Side-chain swaps in a minibinder against an SCP domain-containing protein

The target is an SCP domain-containing protein from Pseudomonadota.

Target sequence: MLRPARLLSSCLAALLLLASTDASAATGSHLDRGEVRDLLRVHNRARAEVGVPPLQWSPRIAASAQRWADRLADTSCRLQHSRGSGYGENLYRATAGYYEVKDAALAWARERRLYRGGPLRRHNWAPSGHYTQMVWSDTRQLGCGVSECDDKMIVVCHYDPKGNYLGQAPY

Starting binder: RRLLHIEVGWMTGDTRFSIYIVIDADDDDNPKVKVRRRREDDDDDDDYDYDVDDDDDDDDDALARLLAAFFLERARRRRR

The two are predicted to dock like this:
């Protein structure tokens, strides 16, 4: 007259991690994951070539870059640097449909050909200034945004800590 | 006629620059390029035409030539 307690050790407890991944990958801007990956790869290849640590993406910094890209698209649809962000900043605008977001970073990286080495000087920094920010050794984080206006695409990238201090070398 | 417009901007400290480039996408062999340089802290603009293969040694033109060649090559790949 003794019934053993049935262990309904239902493997049901091992059920269904409905680990919802419904949240989209938040890049912090209007860039998609592929575009973010492409921008990071171009930057981090250039950085590896000179022996500095890779940048990491920051959605918070990307949101800052996106706000500036949107501001430009909503006003002039022309490049103008932001003021007071505290970030380093690279800007790009080109005819939409002919160029991709990664072409901004590829063009900026190509300025390495014009970098003469050593500390940035007032008379010689400008031809390579996008490149030197991309490889600035103290910079740790990157975030970028994208907007379109008047059949143009605008890309803004923000860098933290900012680089391109006159009298200092990028690496 | 399709004109490709590219503008890039960069800064150090308080100094900000941009360069504006226009490429005639229909001229594969001798693209016409206009370059405008602007410092954001003054109102002066310089505007001029030149051939991408020009041998001018002006350092201010080296960046414009580099970028124009790059964007022309990218546009050619797009058409393929």
């Amino acid at each position: 007259m003794l019934r053993p307690a049935r262990l309904l050790s239902s493997c049901l407890a091992a059920l269904l991690l409905l680990a919802s991944t419904d949240a989209s990958a938040a890049t912090g801007s209007h860039l998609d994951r592929g575009e973010v990956r492409d921008l990071l790869r171009v930057h981090n290849r250039a950085r590896a070539e000179v022996g500095v640590p890779p940048l990491q993406w920051s959605p918070r910094i990307a949101a800052s870059a996106q706000r500036w890209a949107d501001r430009l698209a909503d006003t002039s649809c022309r490049l103008q640097h932001s003021r007071g962000s505290g970030y380093g900043e690279n800007l790009y605008r080109a005819t939409a449909g002919y160029y991709e977001v990664k072409d901004a970073a590829l063009a900026w990286a190509r300025e390495r050909r014009l970098y003469r080495g050593g500390p940035l000087r007032r008379h010689n920094w400008a031809p390579s200034g996008h490149y030197t920010q991309m490889v600035w050794s103290d910079t740790r984080q990157l975030g970028c945004g994208v907007s379109e206006c008047d059949d143009k695409m605008i890309v803004v990238c923000h860098y933290d800590p900012k680089g391109n201090y006159l009298g200092q070398a990028p690496y | 006629r399709r004109l490709l417009h590219i503008e890039v901007g960069w800064m150090t400290g308080d100094t900000r620059f941009s360069i504006y480039i226009v490429i005639d996408a229909d001229d594969d062999d001798n693209p016409k390029v206009k370059v405008r340089r602007r410092r954001e802290d003054d109102d002066d603009d310089d505007d001029y035409d030149y051939d991408v293969d020009d041998d001018d040694d002006d350092d201010d033109d080296a960046l414009a030539r580099l970028l124009a060649a790059f964007f022309l090559e990218r546009a050619r790949r797009r058409r393929r």

All structures and outcomes here are computed predictions, plausible but untested by experiment.

The first variant makes the binder swaps G9->S and R16->G: a probable large improvement. G9, in the binder's first strand, holds the target's L91 and H130 through backbone hydrogen bonds. S9 keeps those, packs against L79, H81 and L91, and hydrogen-bonds to H81. In the second strand, G16 gives up packing on the target's H81 but removes a positive charge beside its R83, which the binder's M11 and D14 now engage. Better fit and reduced repulsion may both contribute. This variant becomes the incumbent, the best design so far, and both swaps carry forward.

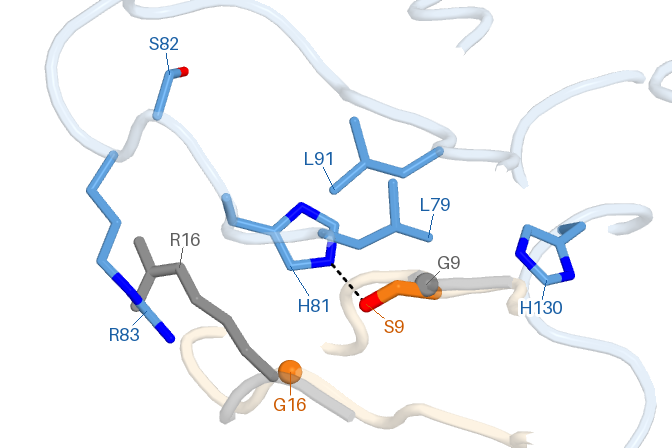
G9->S and R16->G near the target's L79, H81, R83 and L91, with old side chains in gray, new ones in orange and target residues in blue. Throughout, dashed lines are the polar contacts of just the one model drawn; the text goes by what most predictions agree on, which may be fewer bonds.

Next, V8->M with W10->F is predicted to stabilize the complex. The binder's V8 packs only on the target's H130, whereas the longer, flexible M8 also reaches Y92, A107 and W108. F10 retains tryptophan's packing on W125, A126, G129 and H130, though it loses a hydrogen bond to the A126 backbone. Fuller hydrophobic contact at position 8 is the likelier source of the gain, but neither swap is tested alone. Both join the incumbent.

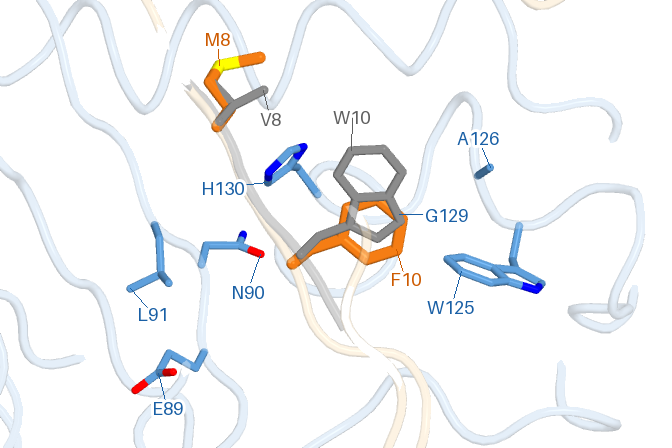
W10->F and V8->M with the target's L91, W125, A126, G129 and H130.

Together, R2->I, F10->Q, T12->V and S18->T may make the binder more potent than the incumbent. The binder's Q10 packs where phenylalanine did, and its amide adds hydrogen bonds to the target backbone at A126 and G129, which a phenyl ring cannot make. I2 still rests on the target's Y98 but gives up a hydrogen bond to it and a salt bridge with D151. V12 matches threonine's packing on W125, N164 and L166, and position 18 has no lasting contact either way. The amide is a plausible explanation, though the credit belongs to the group. All four swaps are kept.

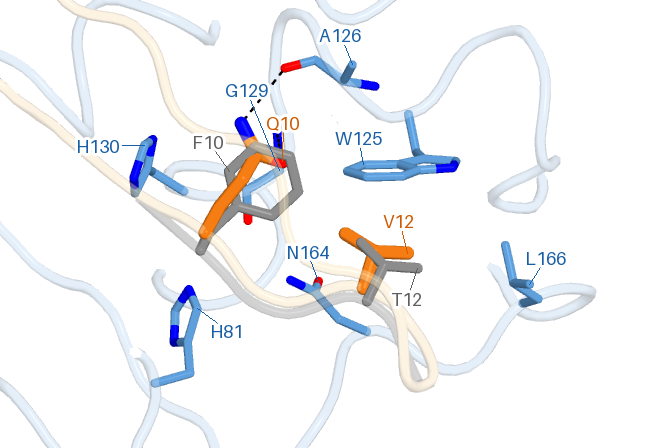
F10->Q and T12->V with the target's W125, A126, G129, H130, N164 and L166.

Computationally, the variant carrying I6->V and M8->I binds less well than the incumbent. Binder position 6 only grazes the target with either residue. At position 8, isoleucine still meets the target's Y92 and H130 but loses A107 and W108, suggesting that a shorter, branched side chain lacks the necessary reach. The incumbent stays.

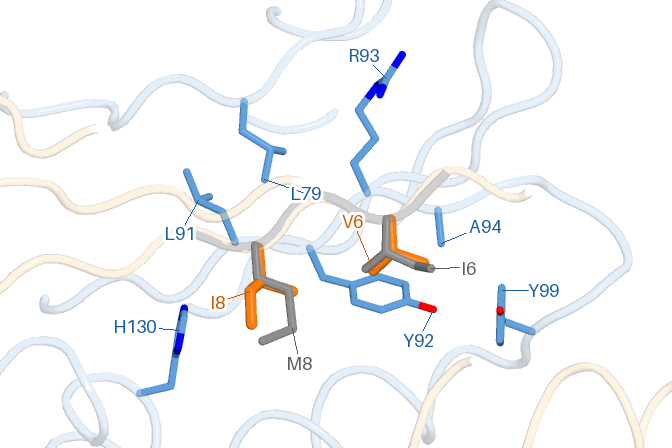
M8->I and I6->V with the target's Y92, R93, A94, Y99 and H130.

The combination H5->F, Q10->W, F71->L and A75->R is a probable impairment. F5 preserves the old contacts with the target's T95 and K152. W10 loses glutamine's side-chain hydrogen bonds and no longer packs on W125 or A126, although tryptophan did so in the starting design. On the binder's helix, the smaller L71 keeps the target's Y99 but loses Y92 and A107, and R75 loses Y98. With losses in several places, no single swap can be blamed, and none is kept.

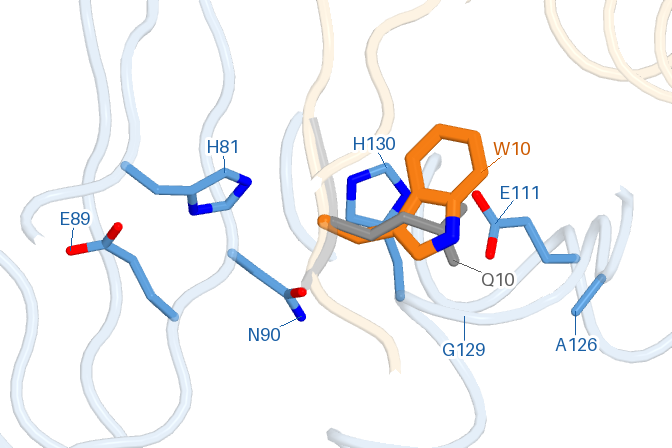
Q10->W beside the target's H81, A126, G129 and H130.

Introducing E40->F and A62->T leaves the predicted stability of the complex about the same. The binder's loop residue 40 trades a salt bridge with the target's R83 for packing on H81, while T62 on the helix settles against L114, which alanine only brushed. Gains and losses may offset each other, and the incumbent stands.

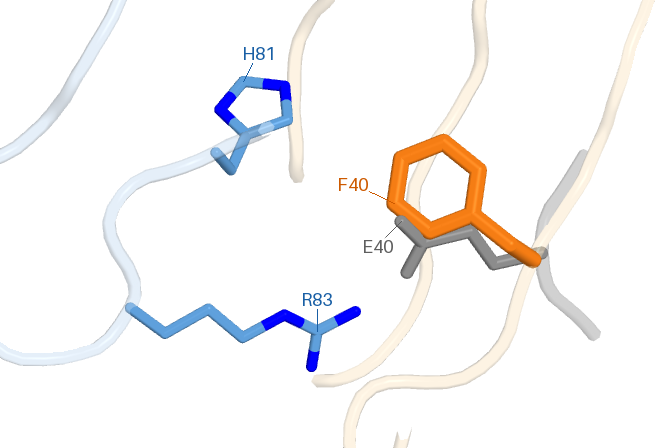
E40->F beside the target's H81 and R83.

With D60->N and A62->R, the binder is expected to be about as potent as the incumbent. Helix position 60 makes no sustained target contact before or after, and R62, like alanine, scarcely meets the target's L114. Both positions seem too peripheral for these changes in charge to matter. Neither swap is adopted.

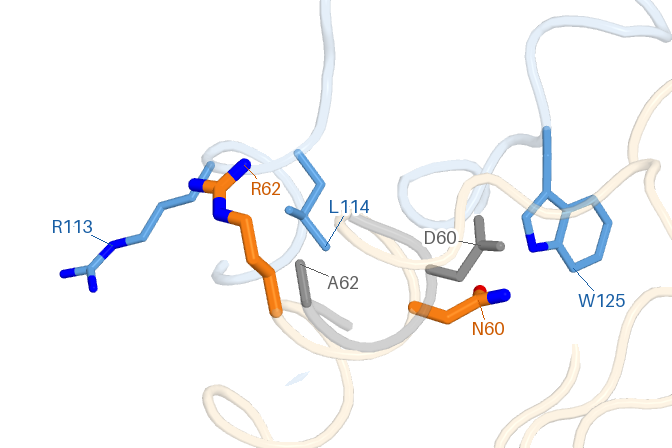
D60->N and A62->R with the target's R113, L114 and W125.

In the model, the variant with M11->Q and G16->V binds comparably to the incumbent. The binder's Q11 keeps methionine's packing on the target's H81 but loses R83 and a backbone hydrogen bond to N164. V16 adds packing on H81, while the binder's D14 and E40 let go of R83. New helix contacts with the target's E111 and P127 may compensate, but the contacts do not clearly explain the tie. The incumbent is unchanged.

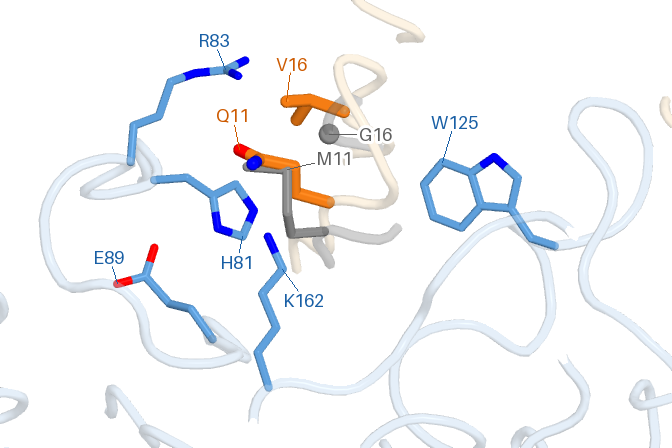
M11->Q and G16->V with the target's H81, R83 and E89.

Pairing M8->I with A62->R is a probable setback. The binder's I8 again misses the target's A107 and W108. R62 packs on L114 this time, but sits close to the like charge of R116. Since A62->R was tolerated earlier and both variants containing M8->I fall behind, the lost reach at position 8 is the likelier cause. The incumbent keeps M8 and A62.

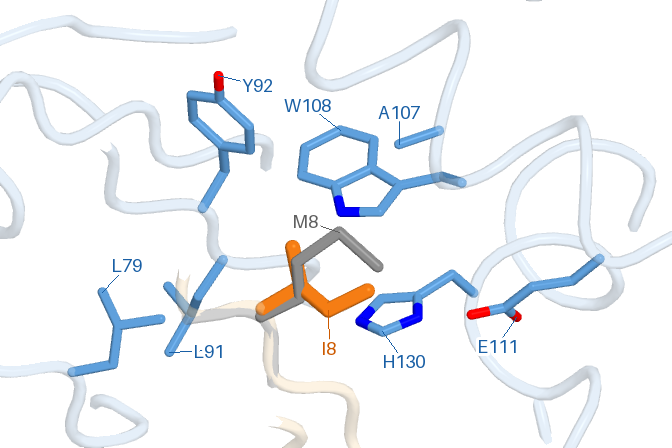
M8->I with the target's Y92, A107, W108 and H130.

Making M8->R and L66->M is predicted to destabilize the complex severely. The model cannot place this variant reliably, so its new contacts are unknown. In the incumbent, L66 lies against the target's R110 and R113, and M8 against Y92, A107, W108 and H130. Putting a charge into that largely aromatic site is probably costlier than exchanging leucine for methionine, though the two swaps are not separated. Both are dropped.

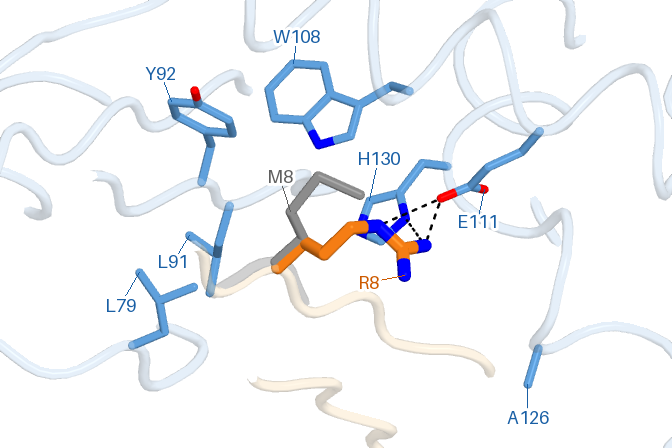
M8->R with the target's Y92, W108, E111 and H130.

The binder swaps Y20->E and R78->Y may leave potency roughly level with the incumbent's. In the second strand, E20 forms a salt bridge with the target's R78, which tyrosine hardly reached. On the binder's helix, Y78 packs on the target's Y98 just as arginine did. The new charge pair brings no evident benefit, perhaps because it must compete with water. The incumbent remains.

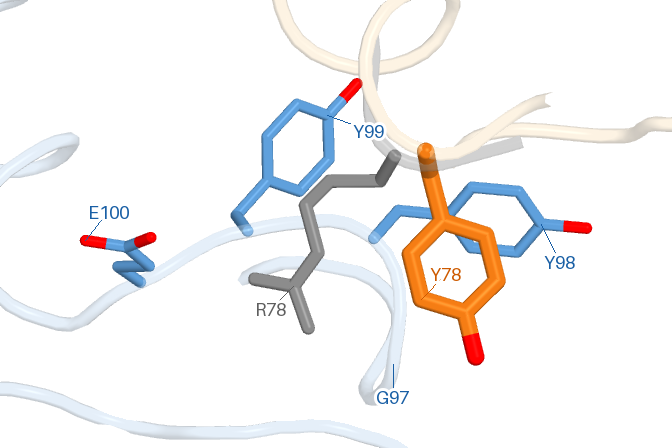
The binder's R78->Y beside the target's G97, Y98 and Y99.

Modelled binding for the variant with L3->A, V12->T, T15->S and A75->S is similar to the incumbent's. Binder position 3 only skims the target's T95 in either form. T12 keeps valine's packing and adds a hydrogen bond to the target's N164 backbone, S15 loses most of its contact with W125, and S75 stays against Y98 and Y99. These modest changes appear tolerated as a set, but none carries forward.

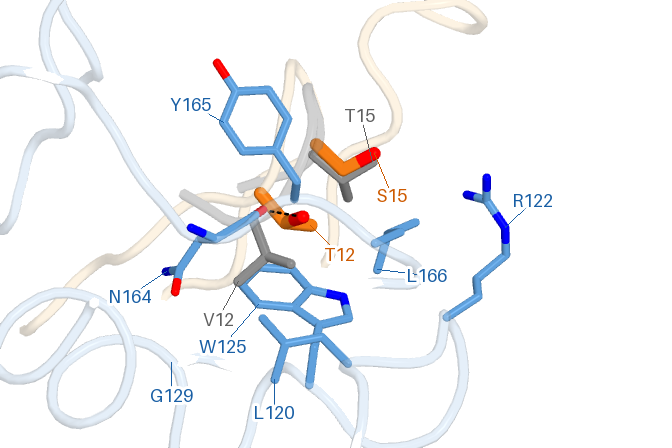
V12->T and T15->S with the target's W125, N164 and L166.

Combining M8->W, V12->T, R78->W and R79->V in the binder is a probable large impairment. No trustworthy bound arrangement emerges. T12 has appeared without such harm, which directs suspicion to the other swaps. A rigid indole may be too bulky for the site that M8 fills beside the target's Y92 and W108, but replacing both helix arginines that pack on the target's Y98 could also matter. The incumbent holds.

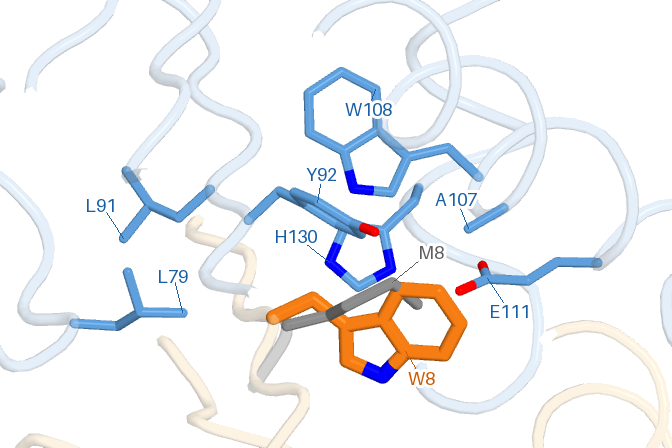
M8->W with the target's Y92, A107, W108 and H130.

The pair M8->E and F17->L is computed to destabilize the complex greatly. The binder's placement is too uncertain to read contacts from. Glutamate would bring a negative charge into methionine's largely nonpolar site, and leucine removes the second-strand ring that packs on the target's W125 and A126. Either could be responsible, and neither is retained.

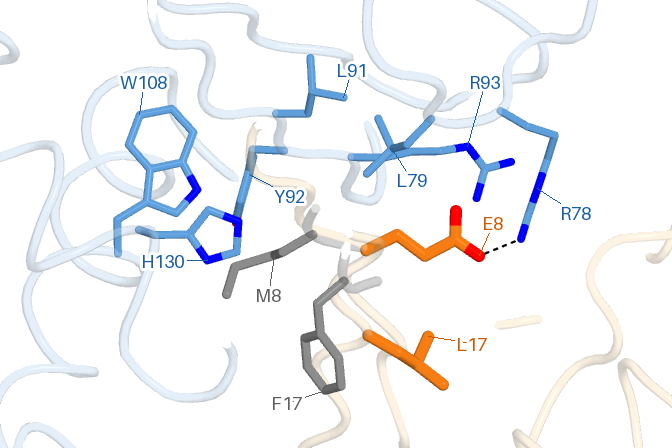
M8->E and F17->L, shown with the target's L91, Y92, W108 and H130.

Applying V12->L, F17->V, E40->Q and F71->W may render the binder far less potent than the incumbent. The model settles on no dependable complex. The swaps enlarge the binder residue against the target's W125 and L166, shrink the one against W125 and A126, neutralize the partner of R83, and enlarge the ring among Y92, Y99 and A107. The loss of E40 was tolerated earlier, so disturbed packing seems the likelier explanation. The incumbent stays.

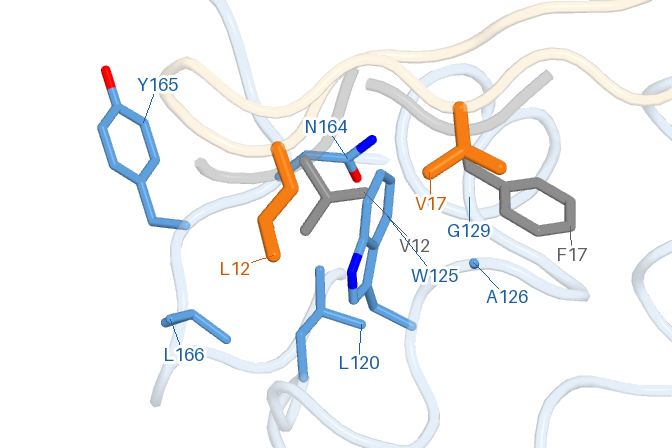
V12->L and F17->V with the target's W125, A126, N164 and L166.

Computationally, the variant carrying E7->Y and F71->Q binds much less favorably than the incumbent. It too lacks a credible bound structure. The binder's E7 forms salt bridges with the target's R78 and R93, which neutral tyrosine cannot reproduce, and glutamine replaces the ring nestled among Y92, Y99 and A107. Either loss could explain the result, and both swaps are discarded.

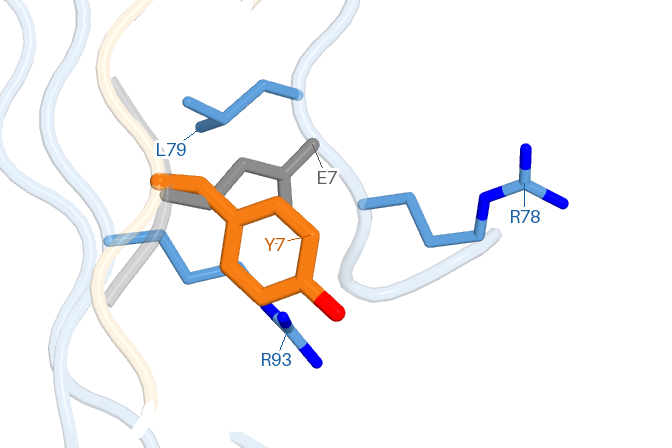
E7->Y beside the target's R78, L79 and R93.

The best design overall is therefore the third variant, which carries R2->I, V8->M, G9->S, W10->Q (by way of phenylalanine), T12->V, R16->G and S18->T. Its interface is modelled with confidence, and it is predicted to bind far better than the starting design.

Final binder: RILLHIEMSQMVGDTGFTIYIVIDADDDDNPKVKVRRRREDDDDDDDYDYDVDDDDDDDDDALARLLAAFFLERARRRRR

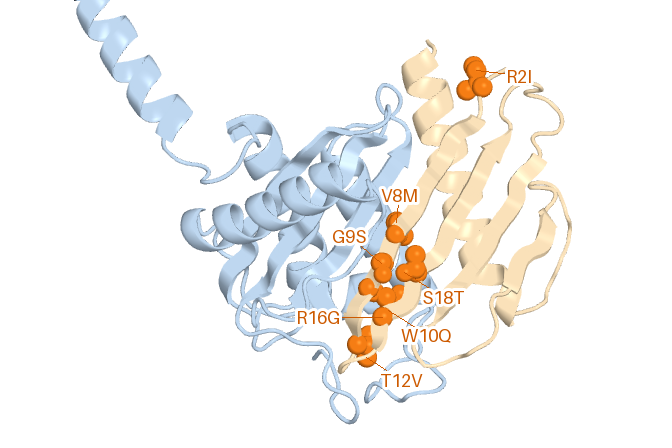
The whole final complex, with the target in pale blue, the binder in pale orange and side chains that differ from the start as orange spheres.

The predictions favor a binder whose first strand pairs with the target backbone at L91, R93 and T95. Along that strand, they favor an acid at position 7 for the target's R78 and R93, a long, flexible, uncharged methionine at 8 reaching A107 and W108, a small hydroxyl at 9 for H81, and an amide at 10 for the backbone of A126 and G129. Valine or threonine suits position 12. Phenylalanine appears worth keeping at binder position 17, against the target's W125 and A126, and at helix position 71, among Y92, Y99 and A107, although these, like E7, were only changed alongside other residues.

The predictions argue against short branched, charged or very bulky residues at binder position 8, and perhaps against a positive charge at 16 beside the target's R83. The extra contacts tried at binder positions 20, 40 and 62 bring no predicted advantage.